Sequential replacements in a 68-residue minibinder against Bacilli glutamate synthase

The target is glutamate synthase from Bacilli; the sequence used may be one domain of it.

Target sequence: MGISFSVLSSGSTGNATIVRNENTTLLIDAGLSARRIEELLREREMTGDEIDGILVTHEHSDHIRGLGAVARKYNLPVYANEQTWEAMNRSIGKIAEENQIVLESHEVKDFGSLRVEPFEISHDAAAPVGIASMMETRS

Starting minibinder, the first current lead: MIVDGQEIGAEGDTRTFRMTVYDDRNRVRSVMTQAIDLRTMAVAVRGNPPEEDAEAATRALRMVVSLR

Backbone model:
């Protein structure tokens, strides 16, 4: 079984996307309140308990609005590059130290059988695309 | 509007997804197949969905898929 995803919300009202395979579920951005994200998950017959980690593409409020609350409620690791951590730290409240994880561009990270390689995109032009996900067939 | 994607094929630089667009009452609004070329990010759509739905699905797919 390959990768599946669900864009729960996108645009200026908030961004949140689920990417998953049979073993791993990742939340890409948490730009809505935790309550709203949980409602959208429930509509997909999912719960926040299934999330294994949160990846943050950048620190704008429509990507991090619910980040702190979700991370604390489910005790989830949060992955972002160093610049993003520095920019968002005051906005998201306290995150347990063991859940504050730096993941830089081009660093490959395996979340169980789901392999992720973040890449940088220029945001000075039109369409930003933040996170690449691919499944490693070796597993 | 919620967009779901499920990978159903991979061949060379092409990845193929079955895309589902839901309305605001969580009912299926459209189903289509989209093949994306990972080198160019070009998307081919099959299934004759409304243009609005195809555009929303394409935006979602490109957001998720690697450029390499």
């Amino acid at each position: 079984m390959g990768i599946s995803f669900s864009v729960l919300s996108s645009g200026s009202t908030g961004n949140a996307t689920i990417v998953r395979n049979e073993n791993t579920t990742l939340l890409i951005d948490a730009g809505l309140s935790a309550r709203r994200i949980e409602e959208l998950l429930r509509e997909r017959e999912m719960t926040g308990d299934e999330i294994d980690g949160i990846l943050v593409t950048h620190e704008h409020s429509d990507h991090i609005r619910g980040l702190g609350a979700v991370a604390r409620k489910y005790n989830l690791p949060v992955y972002a590059n160093e610049q993003t951590w520095e920019a968002m730290n005051r906005s998201i409240g306290k995150i347990a130290e063991e859940n504050q994880i730096v993941l830089e561009s081009h660093e490959v990270k395996d979340f169980g059988s789901l392999r992720v390689e973040p890449f940088e995109i220029s945001h000075d032009a039109a369409a930003p695309v933040g996170i690449a996900s691919m499944m490693e067939t070796r597993s | 509007m919620i967009v779901d994607g499920q990978e159903i094929g991979a061949e060379g630089d092409t990845r193929t997804f079955r895309m589902t667009v839901y309305d605001d009452r969580n009912r299926v609004r459209s189903v289509m197949t989209q093949a994306i070329d990972l080198r160019t990010m070009a998307v081919a759509v099959r299934g004759n969905p409304p243009e609005e739905d195809a555009e929303a699905a394409t935006r979602a797919l490109r957001m998720v898929v690697s450029l390499r």

Structures and binding outcomes alike are computed here, and however plausible they look, none has been measured.

The first design carries M63W, on the binder's helix. It is predicted to be neutral, and the start remains the current lead. Met63 packs on the target's Val7 and Thr17, whereas Trp63 packs on the target's Ile28 and Thr57 instead. One nonpolar side chain replaces another, and the larger one appears to find a different surface of similar value.

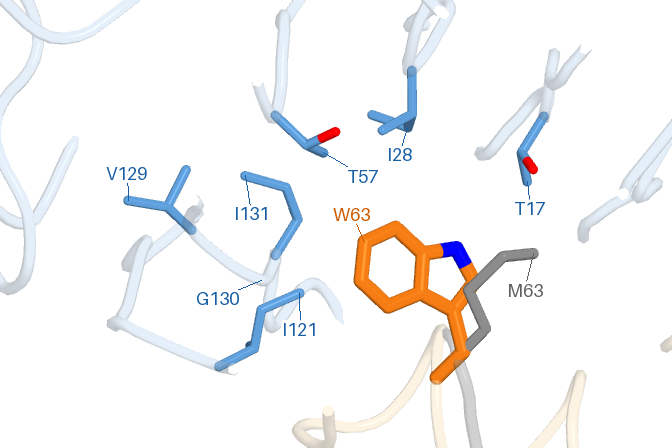
Close-up of M63W, with the old side chain in gray, the new one in orange and target residues including Thr17, Ile28 and Thr57 in blue. These views use one predicted model apiece and draw its polar contacts as dashes; the text follows the consensus of the predictions, so the two can differ.

Next comes G5S, in the middle of the binder's first strand. This replacement is predicted to destabilize the complex strongly, so the lead is unchanged. Gly5 forms a backbone-to-backbone hydrogen bond with the target's Phe5; with Ser5 the model no longer gives a trustworthy placement of the binder. Glycine has no side chain, and a likely reason is that even a small one is too much where the two strands pair.

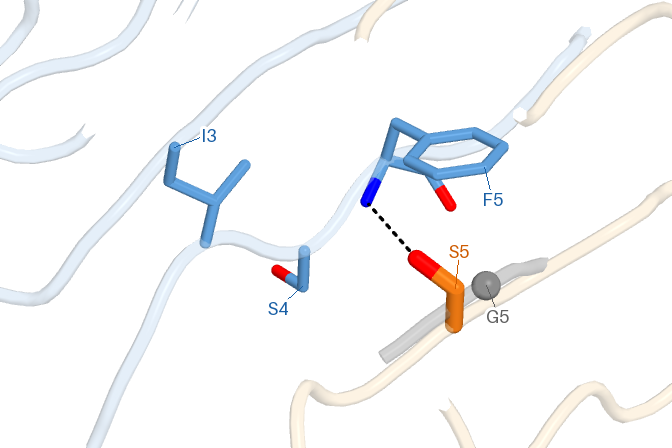
Close-up of G5S beside the target's Ile3, Ser4 and Phe5.

L67V lies in the loop after the helix, near the binder's C-terminus. It is computed to make no real difference, and the start is kept. Leu67 only grazes the target's Phe119, and the shorter Val67 has no lasting contact with the target. A side chain that contributes little can probably be trimmed at little cost.

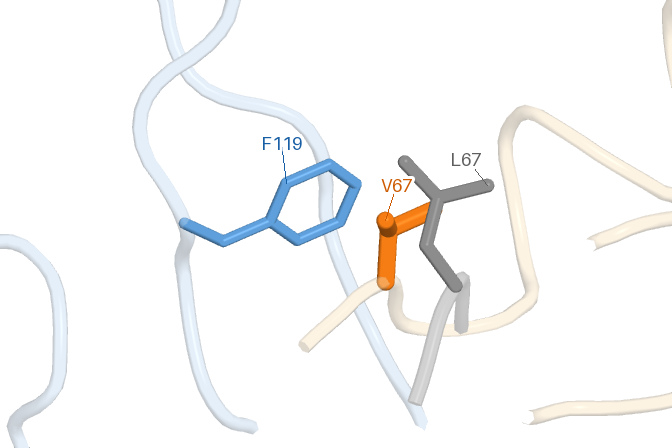
Close-up of L67V near the target's Phe119.

Two replacements on the first strand are made together, D4A and E7M. The pair is a poorer predicted binder than the current lead and is not carried forward. Asp4 forms a hydrogen bond to the target's Ser6 and a salt bridge with its Arg44; Ala4 retains only packing on Ser6. The side chain of Glu7 hydrogen-bonds to the backbone of the target's Ile3, and Met7 loses that bond while the backbone pairing with Ile3 persists. Losing polar and charged partners plausibly explains the decline, but the pair cannot show which loss matters more.

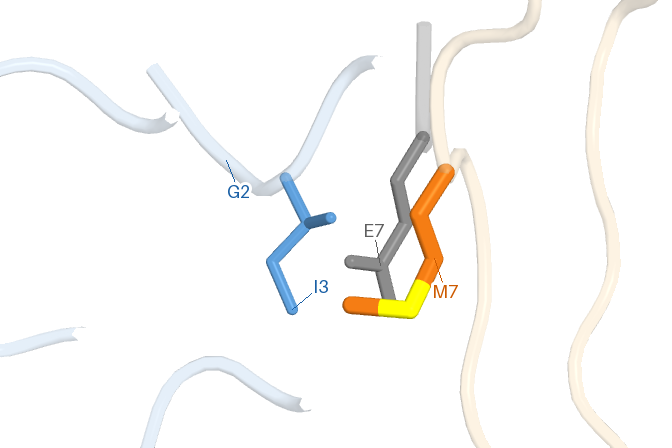
Close-up of E7M beside the target's Gly2 and Ile3.

N26Y changes a loop residue of the binder. It is predicted to be deleterious, and the lead stands. Asn26 hydrogen-bonds to the backbone of the target's Glu43 and to Arg44, while Tyr26 packs on both residues without those bonds. The binder's Ile2 and Tyr22 also lose their packing on Arg44. The added aromatic surface seems not to repay the lost hydrogen bonds.

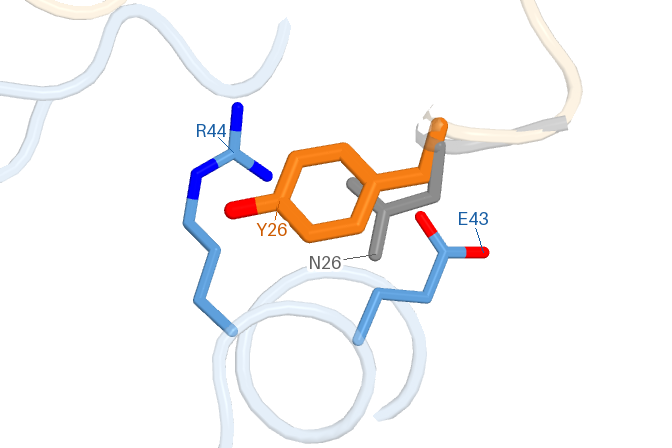
Close-up of N26Y beside the target's Glu43 and Arg44.

The following design has A60T, on the helix. The modelled interface deteriorates severely, and the replacement is dropped. Ala60 lies close to the target's Phe5 and Val7 with only slight contact; Thr60 leaves the model without a reliable binding arrangement. Threonine is both larger and more polar than alanine, and either property may be unwelcome beside these two nonpolar residues.

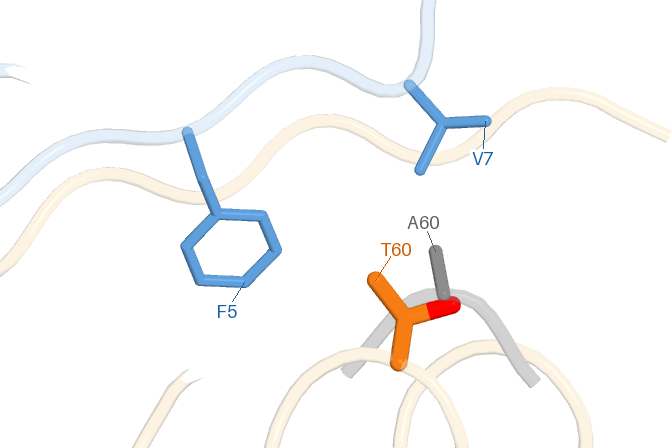
Close-up of A60T near the target's Phe5 and Val7.

M63Q returns to the helix position that packs on the target's Val7 and Thr17. It is computed to be highly unfavorable, and Met63 stays in the lead. With Gln63 the predicted complex has no dependable pose, so no new contacts can be read from it. Glutamine is similar in length to methionine but polar, which suggests that this position depends on nonpolar character; the near-neutral tryptophan at the same place agrees.

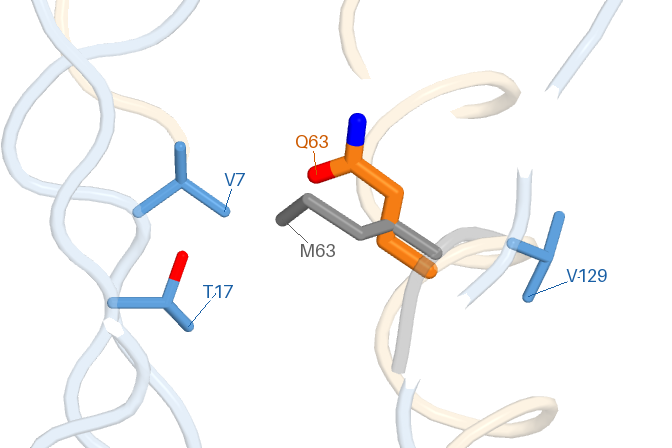
Close-up of M63Q, with the variant laid onto the earlier design's pose, near the target's Val7, Thr17 and Val129.

E7D on the first strand and A60F on the helix are tested as a pair. Together they make a much poorer predicted binder, and neither is kept. Asp7 still packs on the target's Gly2 and keeps the backbone pairing with Ile3, but loses the side-chain hydrogen bond to Ile3's backbone. Phe60 gains packing on Val7, yet the whole binder shifts, and packing by Ile2 on Arg44, Leu61 on Phe5 and Met63 on Thr17 disappears. Aspartate's shorter reach and phenylalanine's bulk could each contribute, and their shares cannot be separated.

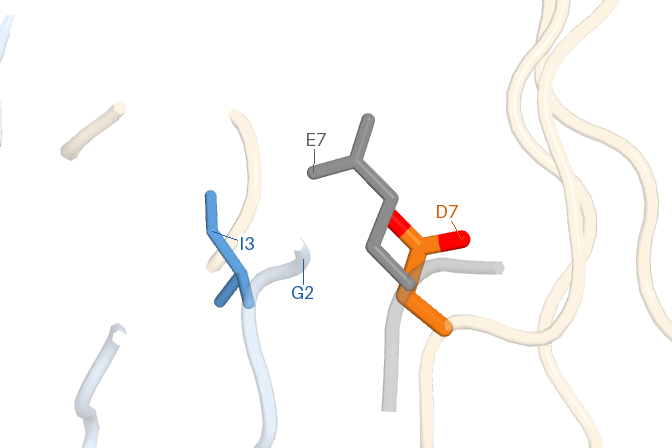
Close-up of E7D beside the target's Gly2 and Ile3.

Another pair combines Y22L, on the second strand, with L61R, on the helix. This design is predicted to destabilize the complex, and the lead does not change. Tyr22 packs on the target's Arg44, which Leu22 hardly reaches; Leu61 packs on Phe5, which Arg61 hardly reaches. The pose shifts as well: Val3 gains packing on the target's Val7, and Ile2 loses Arg44. Putting a charge beside Phe5 is a plausible drawback, but the two replacements are not tested apart.

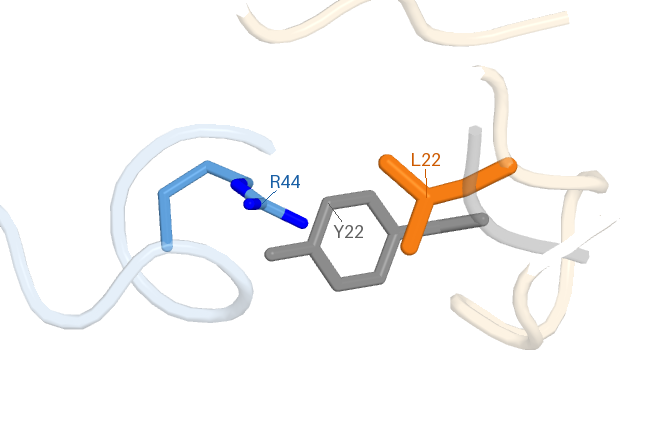
Close-up of Y22L near the target's Arg44.

V64L enlarges a nonpolar side chain on the helix. It is computed to be unfavorable, and Val64 remains. Val64 packs on the target's Phe5, and Leu64 reaches both Phe5 and Val19, but the neighboring Met63 loses its packing on Thr17. The extra size may therefore gain contact in one place by disturbing it in another.

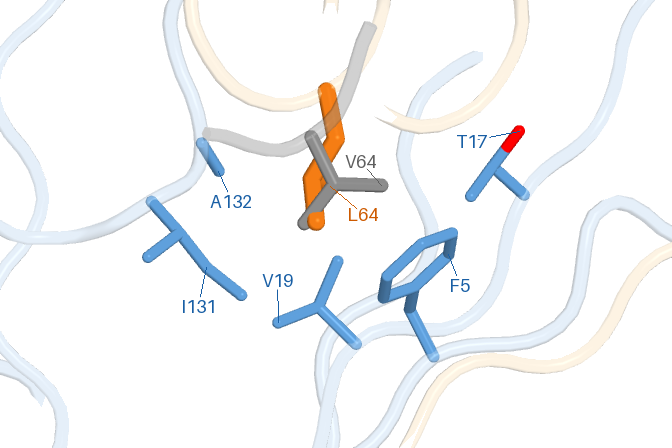
Close-up of V64L among the target's Phe5, Thr17 and Val19.

V3I makes a similarly small enlargement on the first strand. The modelled interface improves, and this design becomes the current lead. The backbone pairing between binder residue 3 and the target's Val7 is the same before and after. Elsewhere, Ile2 gains packing on the target's Leu8, while Asp4 loses its packing on Ser6. The added nonpolar bulk of isoleucine may help, although these contacts do not settle the matter.

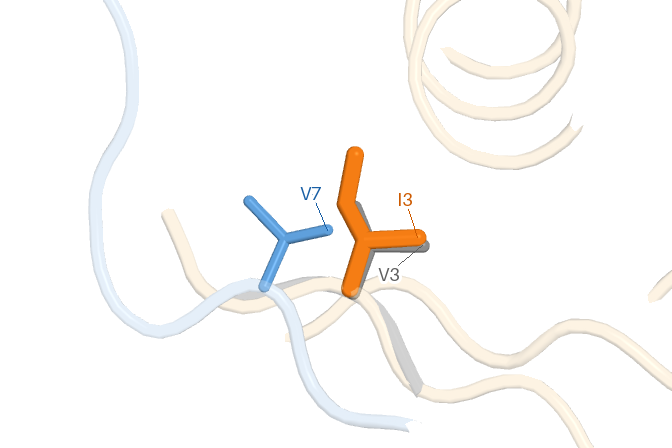
Close-up of V3I beside the target's Val7.

On that new lead, S66L alters the loop that follows the helix. It is a poorer predicted binder, and Ser66 is retained. Ser66 lightly touches the target's Phe119, Ile131, Ala132 and Ser133; Leu66 packs on Phe119, and the binder's Val64 gains a backbone-to-backbone hydrogen bond with Ser133. Both changes look like gains, so the contacts do not explain the loss.

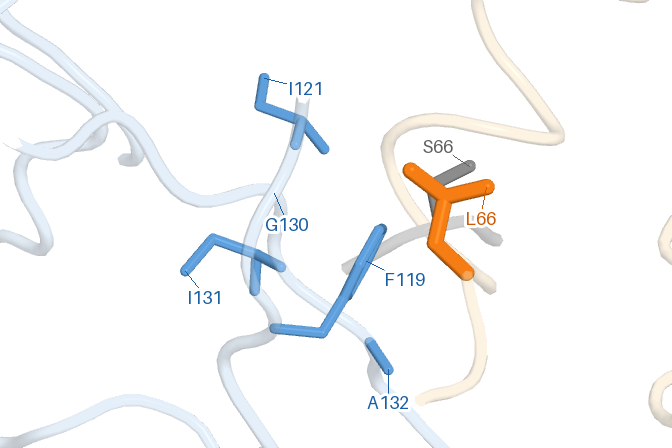
Close-up of S66L near the target's Phe119, Ile131 and Ala132.

A60R and V64A, both on the helix, are then introduced together. The pair is predicted to be strongly deleterious, and the V3I design remains the lead. Arg60 packs on the target's Val7 and hydrogen-bonds to Ser10, contacts that Ala60 lacks. Val64 packs on Phe5 and Val19 in this lead, but Ala64 keeps only Phe5, and Met63 loses Thr17. Reduced nonpolar contact is a likely part of the cost, though the two effects cannot be divided.

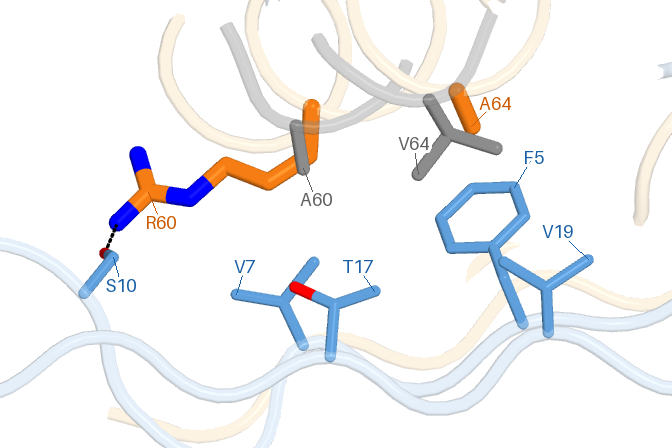
Close-up of V64A and A60R near the target's Phe5, Val7, Ser10 and Val19.

Y22R on the second strand is paired with S66G in the loop. This design is predicted to stabilize the complex, and both replacements are carried forward. Arg22 places a positive charge near the target's Arg44, on which Tyr22 had packed, and Ile2 loses its packing on Leu8 and Arg44. Gly66 still touches Phe119, Ile131 and Ala132 lightly. Asn26 gains packing on Glu43, and Val64 gains a backbone hydrogen bond with Ser133. The like charges should be unhelpful in themselves, so the contacts leave the improvement only partly explained, and neither replacement can claim it.

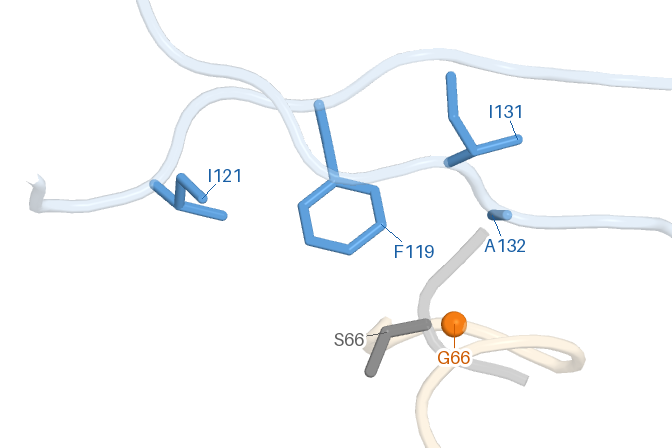
Close-up of S66G near the target's Phe119, Ile131 and Ala132.

Q6E adds a negative charge on the first strand. It is predicted to be neutral, and Gln6 stays. Gln6 makes slight contact with the target's Gly2, Ile3 and Ser4, and Glu6 makes equally slight contact with Ile3 and Ser4. With so little contact on either side, the added charge may simply have little to act on.

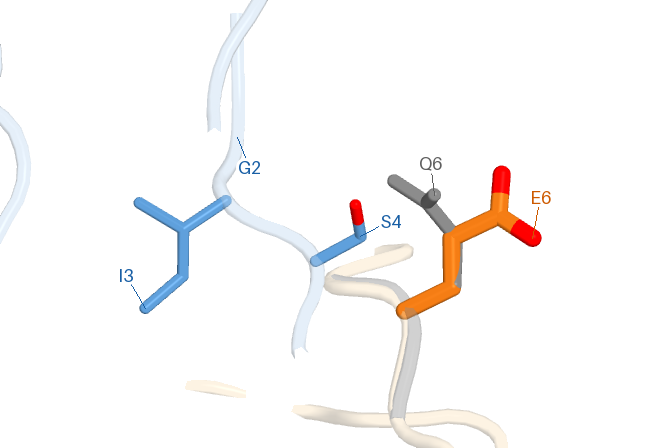
Close-up of Q6E beside the target's Gly2, Ile3 and Ser4.

L67Y brings an aromatic ring to the loop near the C-terminus. It is computed to be favorable and becomes the current lead. Leu67 packs on the target's Phe119 in the preceding lead, whereas Tyr67 touches it only lightly. The contacts therefore do not account for the gain.

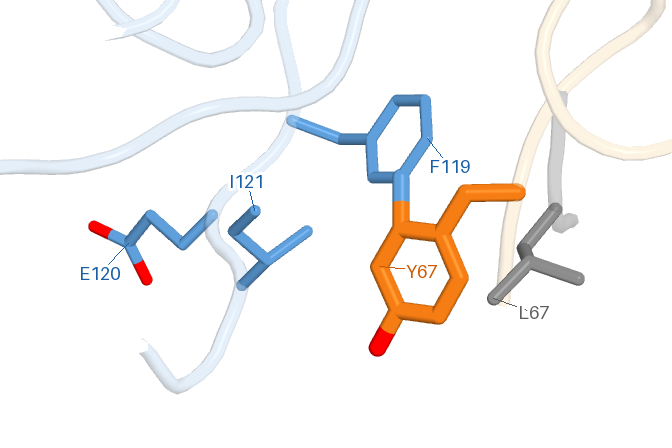
Close-up of L67Y near the target's Phe119, Glu120 and Ile121.

The overall best design carries V3I, Y22R, S66G and L67Y, and is a far better predicted binder than the start: MIIDGQEIGAEGDTRTFRMTVRDDRNRVRSVMTQAIDLRTMAVAVRGNPPEEDAEAATRALRMVVGYR

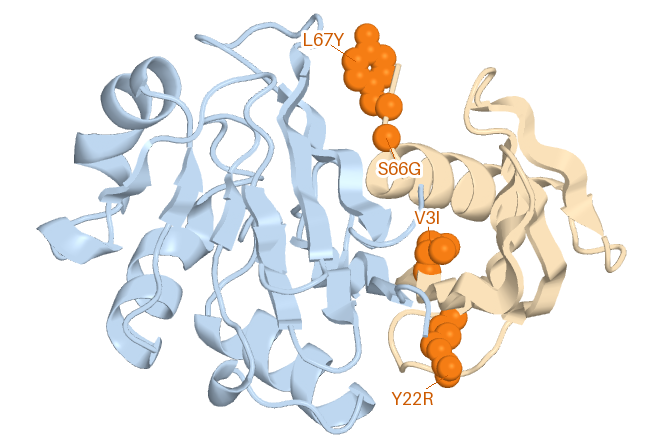
The whole final complex, with the target in pale blue, the binder in pale orange and the side chains that differ from the start as orange spheres.

Taken together, the predictions favor a binder that pairs its first strand with the target's strand around Ile3, Phe5 and Val7. Position 5 should stay glycine, and isoleucine is preferred to valine at position 3. Asp4, facing Ser6 and Arg44, and Glu7, bonded to the backbone of Ile3, are best kept, though each was replaced only alongside another residue. Asn26 is worth keeping for its hydrogen bonds to Glu43 and Arg44.

The helix should offer the target's Phe5 and Val7 a nonpolar face. Position 63 accepts methionine or tryptophan but not glutamine, and position 64 favors valine over leucine. Position 60 should stay alanine: threonine alone is strongly disfavored, and phenylalanine and arginine fail in pairs. Leu61 is probably best left nonpolar, on paired evidence only.

Around the edges the guidance is looser. Leucine at position 66 is disfavored, while glycine there and arginine at position 22 are supported only as a pair. Tyrosine suits position 67 for reasons the contacts do not reveal. What the predictions advise against most clearly is added bulk at positions 5 and 60 and a polar side chain at position 63.